Mutations in an antibody Fv directed at an ATP-binding sugar transporter

Target sequence: MPLPLKKAVDSLFNRCGTIGNYQGRGVLFLLIEPDEVVGVGFVKAHTDTHFMKIRMSDAPDLAVGDTIETDAVTYRVHKEPVKDIHNLVWSVDVLCN

Starting Fv sequence: VH: QVQLQESGPGLVKPSETLSLTCTVSGFSVSSYSLSWIRQPPGKGLEWIGYIFRGESKNFHSPLKSRVTISVDTSKNQFSLKLSSVTAADTAVYYCAKLPMGYDLRSGSKSSRDYWGQGTLVTVSS VL: DIQMTQSPSSLSASVGDRVTITCRASENVGLFFAWYQQKQGKAPKLLLYALSYLADGVPSRFSGSGSGTDYTLTISSLQPEDFATYFCQHLYATPYTFGQGTKLEIK

The site comprised target residues around N14 to N21, G24 to L28 and the acidic stretch from E69 to T74. VH covered the acidic stretch and reached C16 with CDR-H3, while VL lay over I19 and G24 to L28. Numbering is sequential along each chain, and residues without a VH or VL label belong to the target. All structures and binding effects were computed, and none is an experimental finding. The starting Fv served as the initial lead.

The first candidate was VH R53→Q, in CDR-H2. The arginine had hydrogen-bonded to T74 and the backbone of D71 and A72, and rested against V73. The mutation was expected to weaken the complex. Glutamine only grazed T74, probably lacking the reach and hydrogen-bond donors to span this loop.

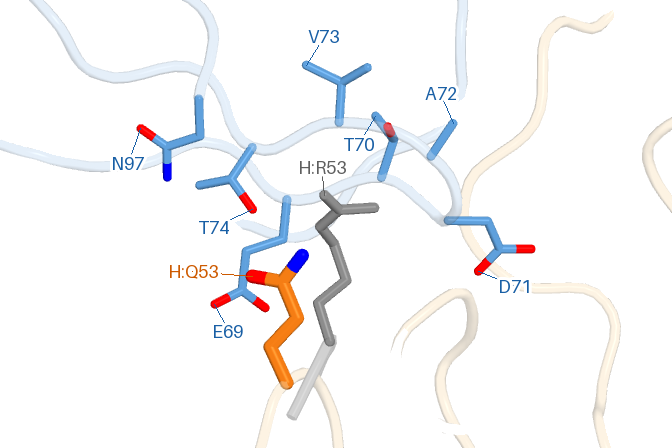
VH R53→Q near target E69 to T74, with the old side chain in gray, the new one in orange and target residues in blue. Throughout, dashed lines are the polar contacts of just the one model drawn; the description keeps to bonds found in a majority of the models.

VH S110→H replaced a CDR-H3 serine that lay against D71. Versus the current lead, it was predicted to bind about equally well. Histidine touched A72 as well as D71, but formed no hydrogen bond and apparently added little.

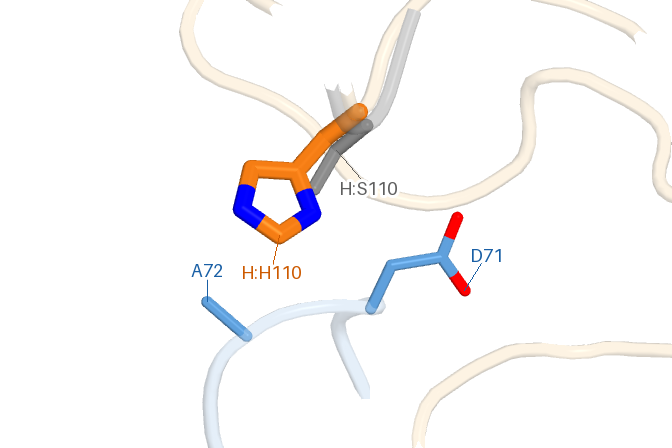
VH S110→H beside target D71 and A72.

The next candidate combined VH S31→K/G101→H with VL A50→W. VH G101 had a backbone hydrogen bond with D71, while VH S31 and VL A50 only brushed D71 and I19, respectively. The modelled interface was less stable. Histidine kept the bond and reached N21, tryptophan met I19, and lysine stayed peripheral. However, VH K97 lost its salt bridge to D71 and VH Y102 its packing against I19, suggesting that added bulk had displaced existing contacts.

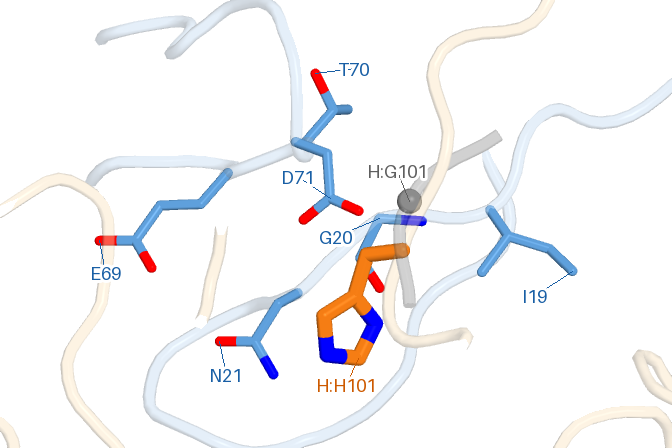
VH G101→H with target I19 to N21 and E69 to D71.

VH S31→Y was paired with VL Y96→I. The serine had skimmed D71, whereas the CDR-L3 tyrosine had hydrogen-bonded to N21 and the G24 backbone. In the predictions, this variant bound far less strongly than the current lead. VH Y31 remained marginal, and VL I96 made no lasting contact. Loss of the tyrosine's hydrogen bonds was the likelier cause, although it was not tested alone.

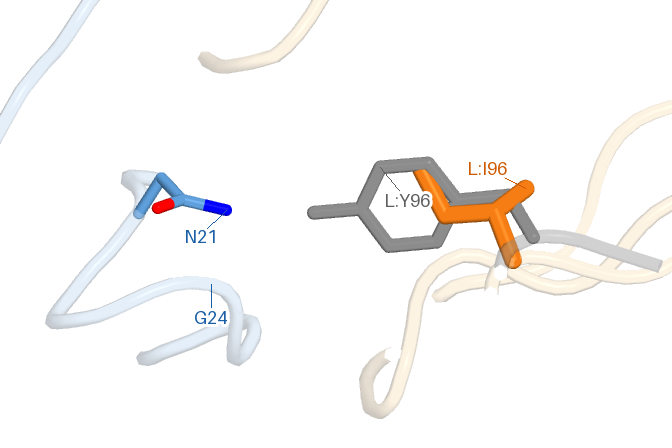
VL Y96→I beside target N21 and G24.

VH R105→L with VL G30→E changed a CDR-H3 arginine lying against C16 and a CDR-L1 glycine with no stable contact. Their predicted effect was to improve binding. Leucine preserved the C16 contact, and glutamate formed a salt bridge with R55, plausibly outweighing its proximity to the acidic D10 and D58. This candidate became the current lead.

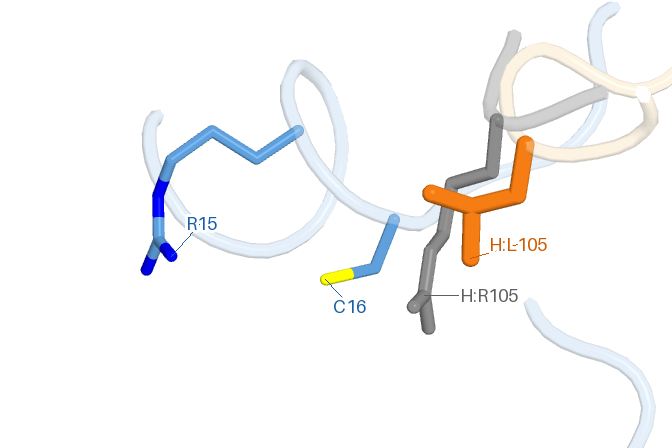
VH R105→L beside target R15 and C16.

VL E30→A then replaced the glutamate paired with R55. This was expected to weaken the complex. Alanine made no persistent contact, and VL T94 and VL Y96 lost interactions with G24. As a single mutation, it supported a contribution from the glutamate, probably through the salt bridge, while leaving that of VH L105 unresolved.

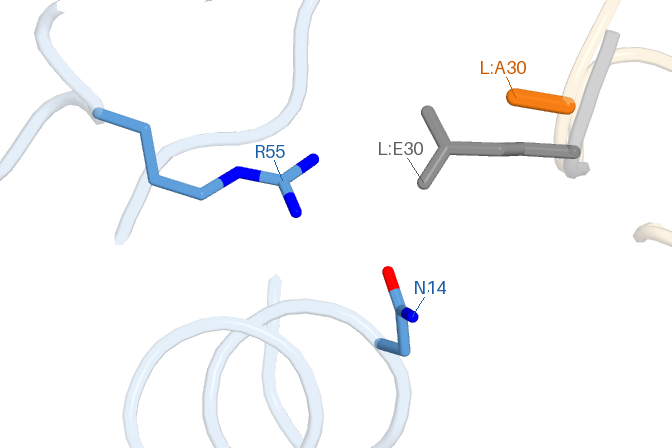
VL E30→A near target N14 and R55.

VH S111→K with VL L31→A altered a serine without steady target contact and a CDR-L1 leucine resting on N14. Against the current lead, computed binding was worse. Lysine remained unengaged and alanine only brushed I19, while CDR-H3 lost packing against I19 and a backbone bond to G17. Alanine may have been too small to support this region.

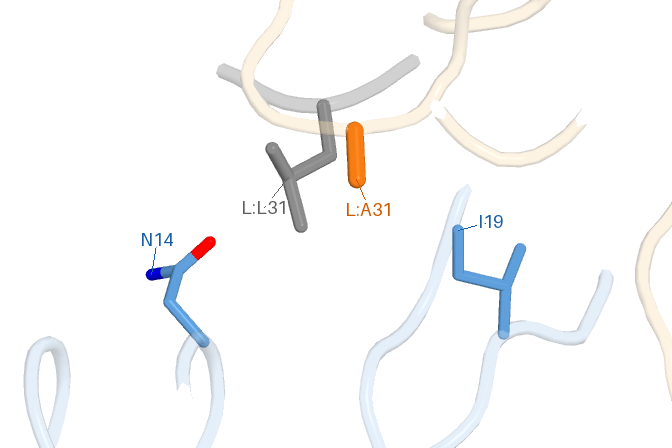
VL L31→A near target N14 and I19.

Another candidate joined VH D103→N/R112→H to VL L31→Y. VH D103 had lightly touched G17 and T18, VH R112 had no regular contact, and VL L31 met N14. The interface was predicted to be far less stable. Asparagine retained the light contacts, histidine grazed D71 and tyrosine still met N14. These contacts did not explain the size of the loss.

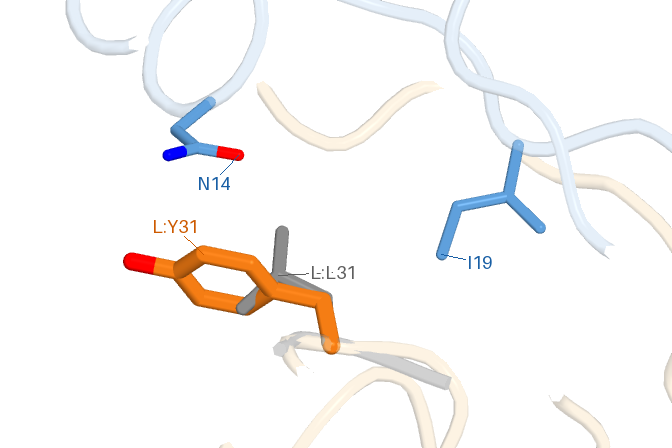
VL L31→Y near target N14 and I19.

VH L105→H with VL F32→W replaced the leucine on C16 and the CDR-L1 phenylalanine covering I19, G26 and V27. The variant appeared in the model to bind less strongly than the current lead. Histidine added a hydrogen bond to the R15 backbone and tryptophan extended to L28, but VH L104 lost its backbone bond with G17. The larger side chains may have disturbed the seating of CDR-H3.

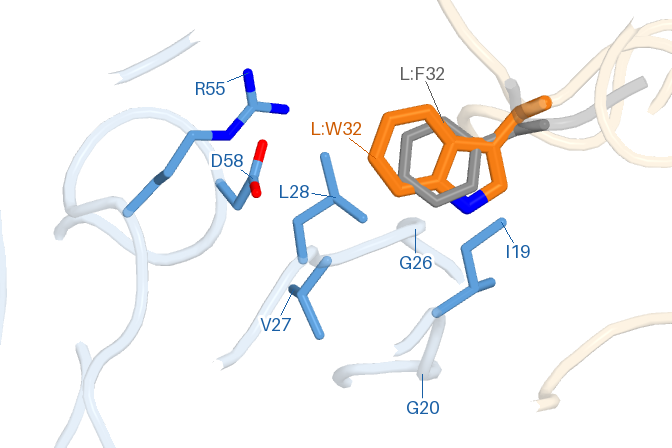
VL F32→W with target I19, G26 to L28, R55 and D58.

VH Y102→V changed a CDR-H3 residue that engaged I19 through both packing and a backbone hydrogen bond. Its computed effect was to improve binding. Valine kept the hydrogen bond but not the packing, VH M100 gained contact with N21, and the bond between VH L104 and G17 was lost. The contacts offered no clear explanation, though a β-branched residue may favor the extended backbone needed for pairing with a strand. The mutation was carried into the current lead.

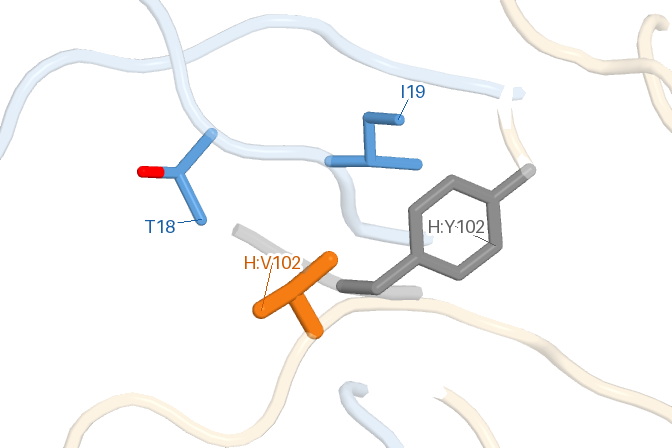
VH Y102→V beside target T18 and I19.

VH D103→R reversed the charge of an aspartate that, in this lead, hydrogen-bonded to T70 and the backbone of D71 and A72, despite the nearby charge of D71. The complex was expected to weaken. Arginine lay against T18 instead, and VH S33 lost its hydrogen bonds to E69. The long side chain apparently could not replace the short polar contacts, even near an acidic loop.

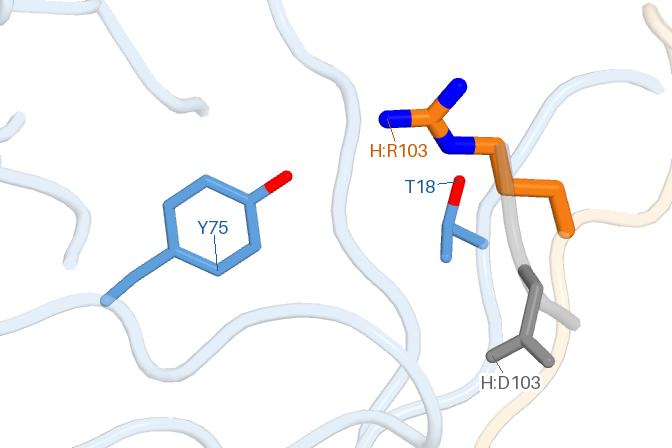
VH D103→R near target T18 and Y75, with the old binder superimposed on the new pose.

VH Y32→D/L98→E was combined with VL Y92→D. VH Y32 had rested on D71 and A72, VH L98 had grazed D71, and VL Y92 had hydrogen-bonded to R25 and the G26 backbone. Versus the current lead, predicted binding was far worse. The complex could not be reliably placed, so no new contacts could be assigned. Repulsion from D71, and perhaps D58, was a plausible cause, along with the loss of aromatic surface.

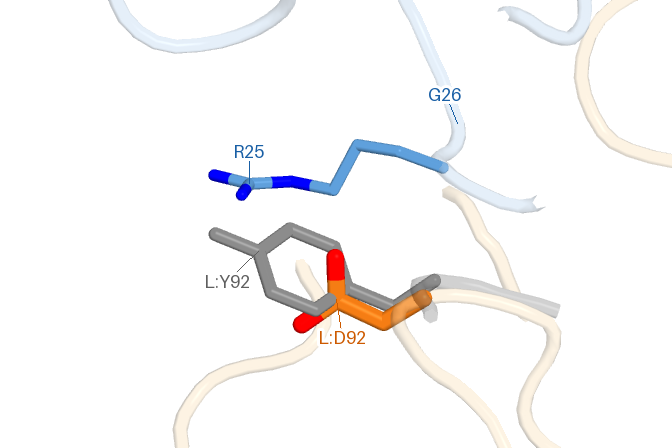
VL Y92→D near target R25 and G26, with the variant superimposed on the earlier design's pose.

VH S31→I/M100→N was tested with VL Y92→R. VH S31 had skimmed T74, VH M100 had lain against N21 and E69 with its backbone bonded to D71, and VL Y92 had engaged R25 and G26. The modelled interface was more stable, and the pose shifted. Asparagine hydrogen-bonded to the backbone of E69 and D71, while isoleucine only brushed D71. Arginine kept the G26 backbone pairing, added a further bond there and formed a salt bridge with D58, despite the nearby R25 and R55. VH K57 also regained its salt bridge with E69. The added polar contacts probably helped, but no mutation could be credited alone. All three entered the current lead.

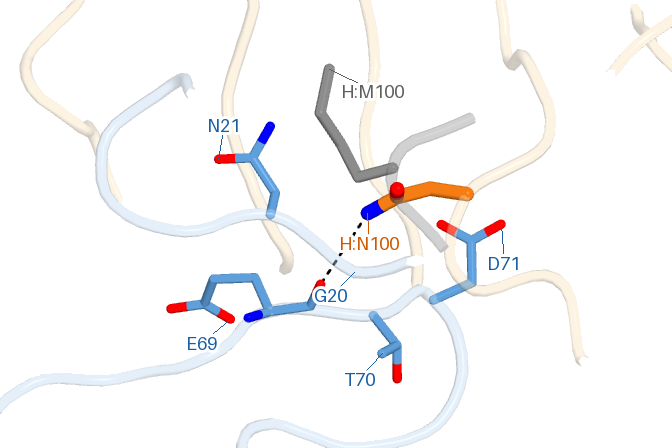
VH M100→N with target G20, N21 and E69 to D71.

VH L104→Y replaced a CDR-H3 leucine that touched N14, G17 and I19 and shared a backbone bond with G17. The variant seemed, by prediction, to bind about as strongly as the current lead. Tyrosine moved to target L31, VH L105 left C16, and VL E30 gained a hydrogen bond to N14. Gains and losses presumably balanced.

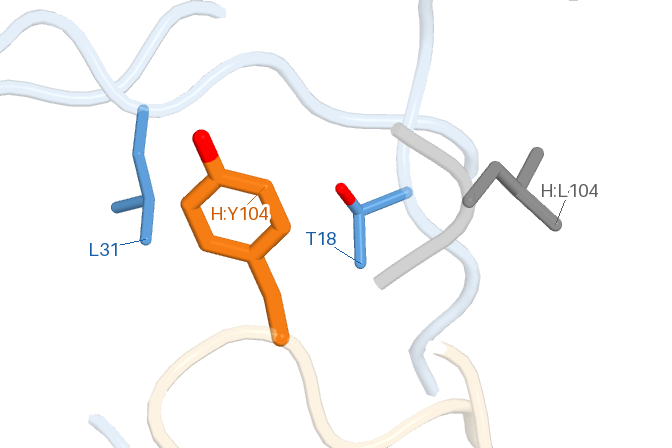
VH L104→Y near target T18 and L31, with the old binder superimposed on the new pose.

VH S33→Q/D103→N changed two residues that were now peripheral, the serine near D71 and the aspartate near C16 to T18. The predicted effect on binding was essentially nil. Glutamine grazed N21 and D71, and asparagine hydrogen-bonded to T18. This tolerance suggested that asparagine was not the main liability in the earlier candidate containing VL L31→Y, although the lead had since changed.

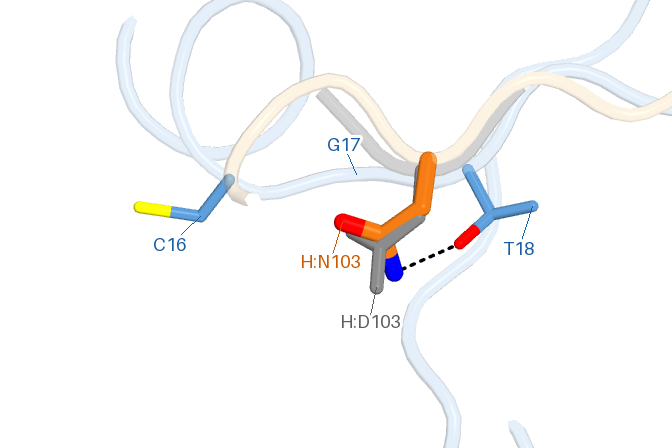
VH D103→N beside target C16, G17 and T18.

VL L31→F replaced the leucine then in contact with both N14 and I19. It was expected to weaken the complex greatly. Phenylalanine retained N14 but lost I19. With the alanine and tyrosine candidates, this suggested a space suited to a medium-sized, branched side chain and poorly suited to a rigid ring.

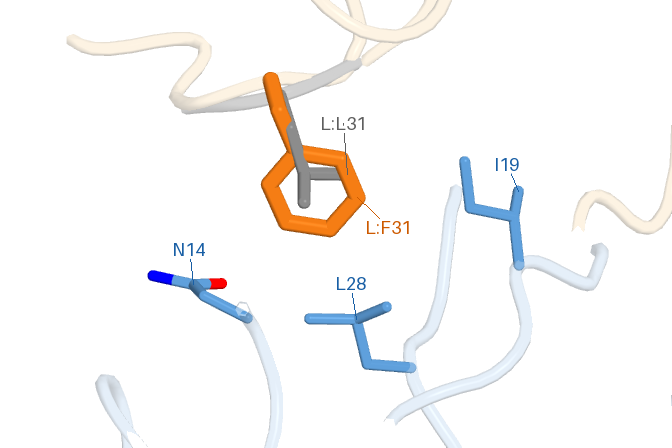
VL L31→F near target N14, I19 and L28.

VH Y50→R with VL F32→L altered a CDR-H2 tyrosine at the fringe of N21 and G24 and the phenylalanine over I19, G26 and V27. Relative to the current lead, computed binding was far worse. Arginine met G24 and formed a salt bridge with E69, but the pose shifted, separating VH K57 from E69 and VH R53 from T74. Leucine no longer reached V27. The new salt bridge may merely have displaced an existing one while hydrophobic coverage shrank.

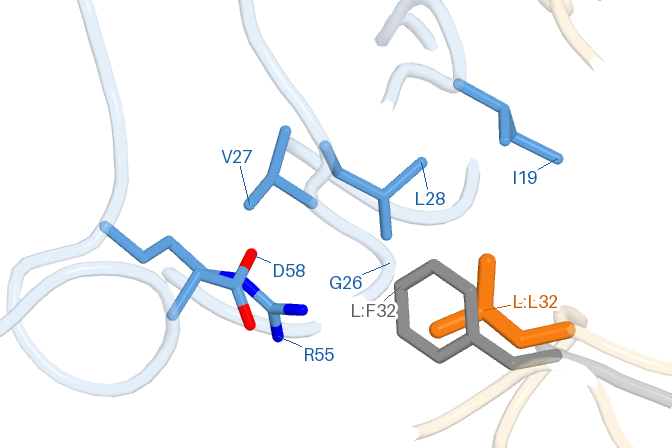
VL F32→L with target I19, G26 to L28, R55 and D58.

VH F52→V with VL A93→V changed residues lying against E69 and R25, respectively. The interface was predicted to be about as stable as before. Both valines kept those contacts, and VH R53 replaced VH K57 as the salt-bridge partner of E69. Neither position appeared to demand a particular size.

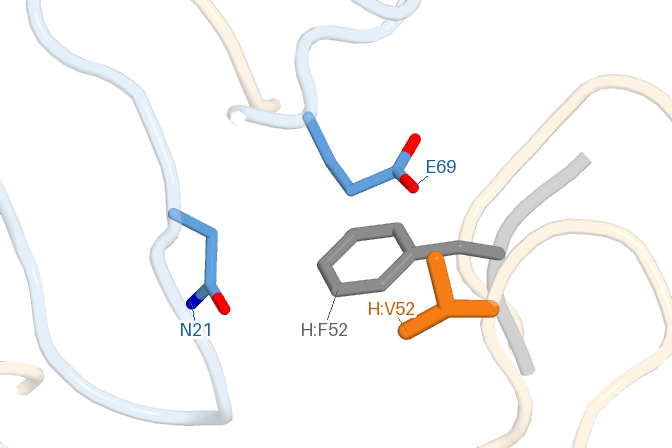
VH F52→V near target N21 and E69.

The best design overall carried VH S31→I/M100→N/Y102→V/R105→L and VL G30→E/Y92→R. It was predicted to bind far better than the starting Fv, and its interface was modelled with confidence.

Final Fv sequence: VH: QVQLQESGPGLVKPSETLSLTCTVSGFSVSIYSLSWIRQPPGKGLEWIGYIFRGESKNFHSPLKSRVTISVDTSKNQFSLKLSSVTAADTAVYYCAKLPNGVDLLSGSKSSRDYWGQGTLVTVSS VL: DIQMTQSPSSLSASVGDRVTITCRASENVELFFAWYQQKQGKAPKLLLYALSYLADGVPSRFSGSGSGTDYTLTISSLQPEDFATYFCQHLRATPYTFGQGTKLEIK

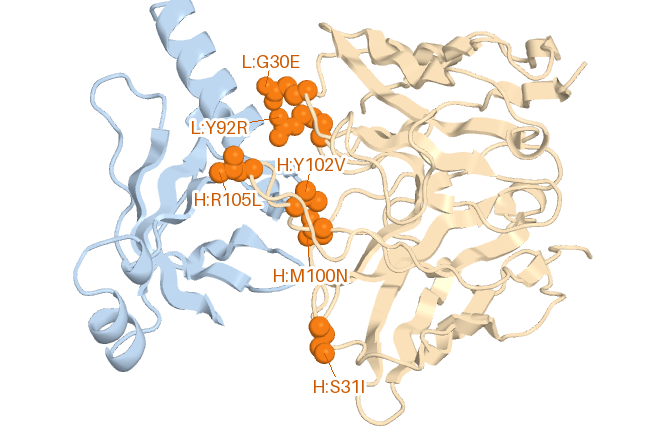
The final complex, with the target in pale blue, the binder in pale orange and side chains that differ from the start as orange spheres.

The predictions favored basic and hydrogen-bonding side chains around E69 to T74, notably VH R53, accompanied by VH K57, VH K97 and VH N100. Along G17 to I19 they favored backbone pairing, with a compact valine at VH 102, and beside N14 and I19 they favored leucine at VL 31. The remaining VL contacts appeared to suit phenylalanine at VL 32 over I19, G26 and V27, tyrosine at VL 96 for N21 and G24, glutamate at VL 30 for R55, and arginine at VL 92 for D58. Apart from VH R53, VH V102, VL E30 and VL L31, these preferences rested on combined mutations or modelled contacts alone.

The predictions disfavored shortening VH R53, removing the VL E30 charge, placing an aromatic ring at VL 31 or arginine at VH 103, and, less certainly, adding acidic residues near D71. Extra contacts from bulkier side chains brought no predicted gain when they displaced established salt bridges or backbone hydrogen bonds.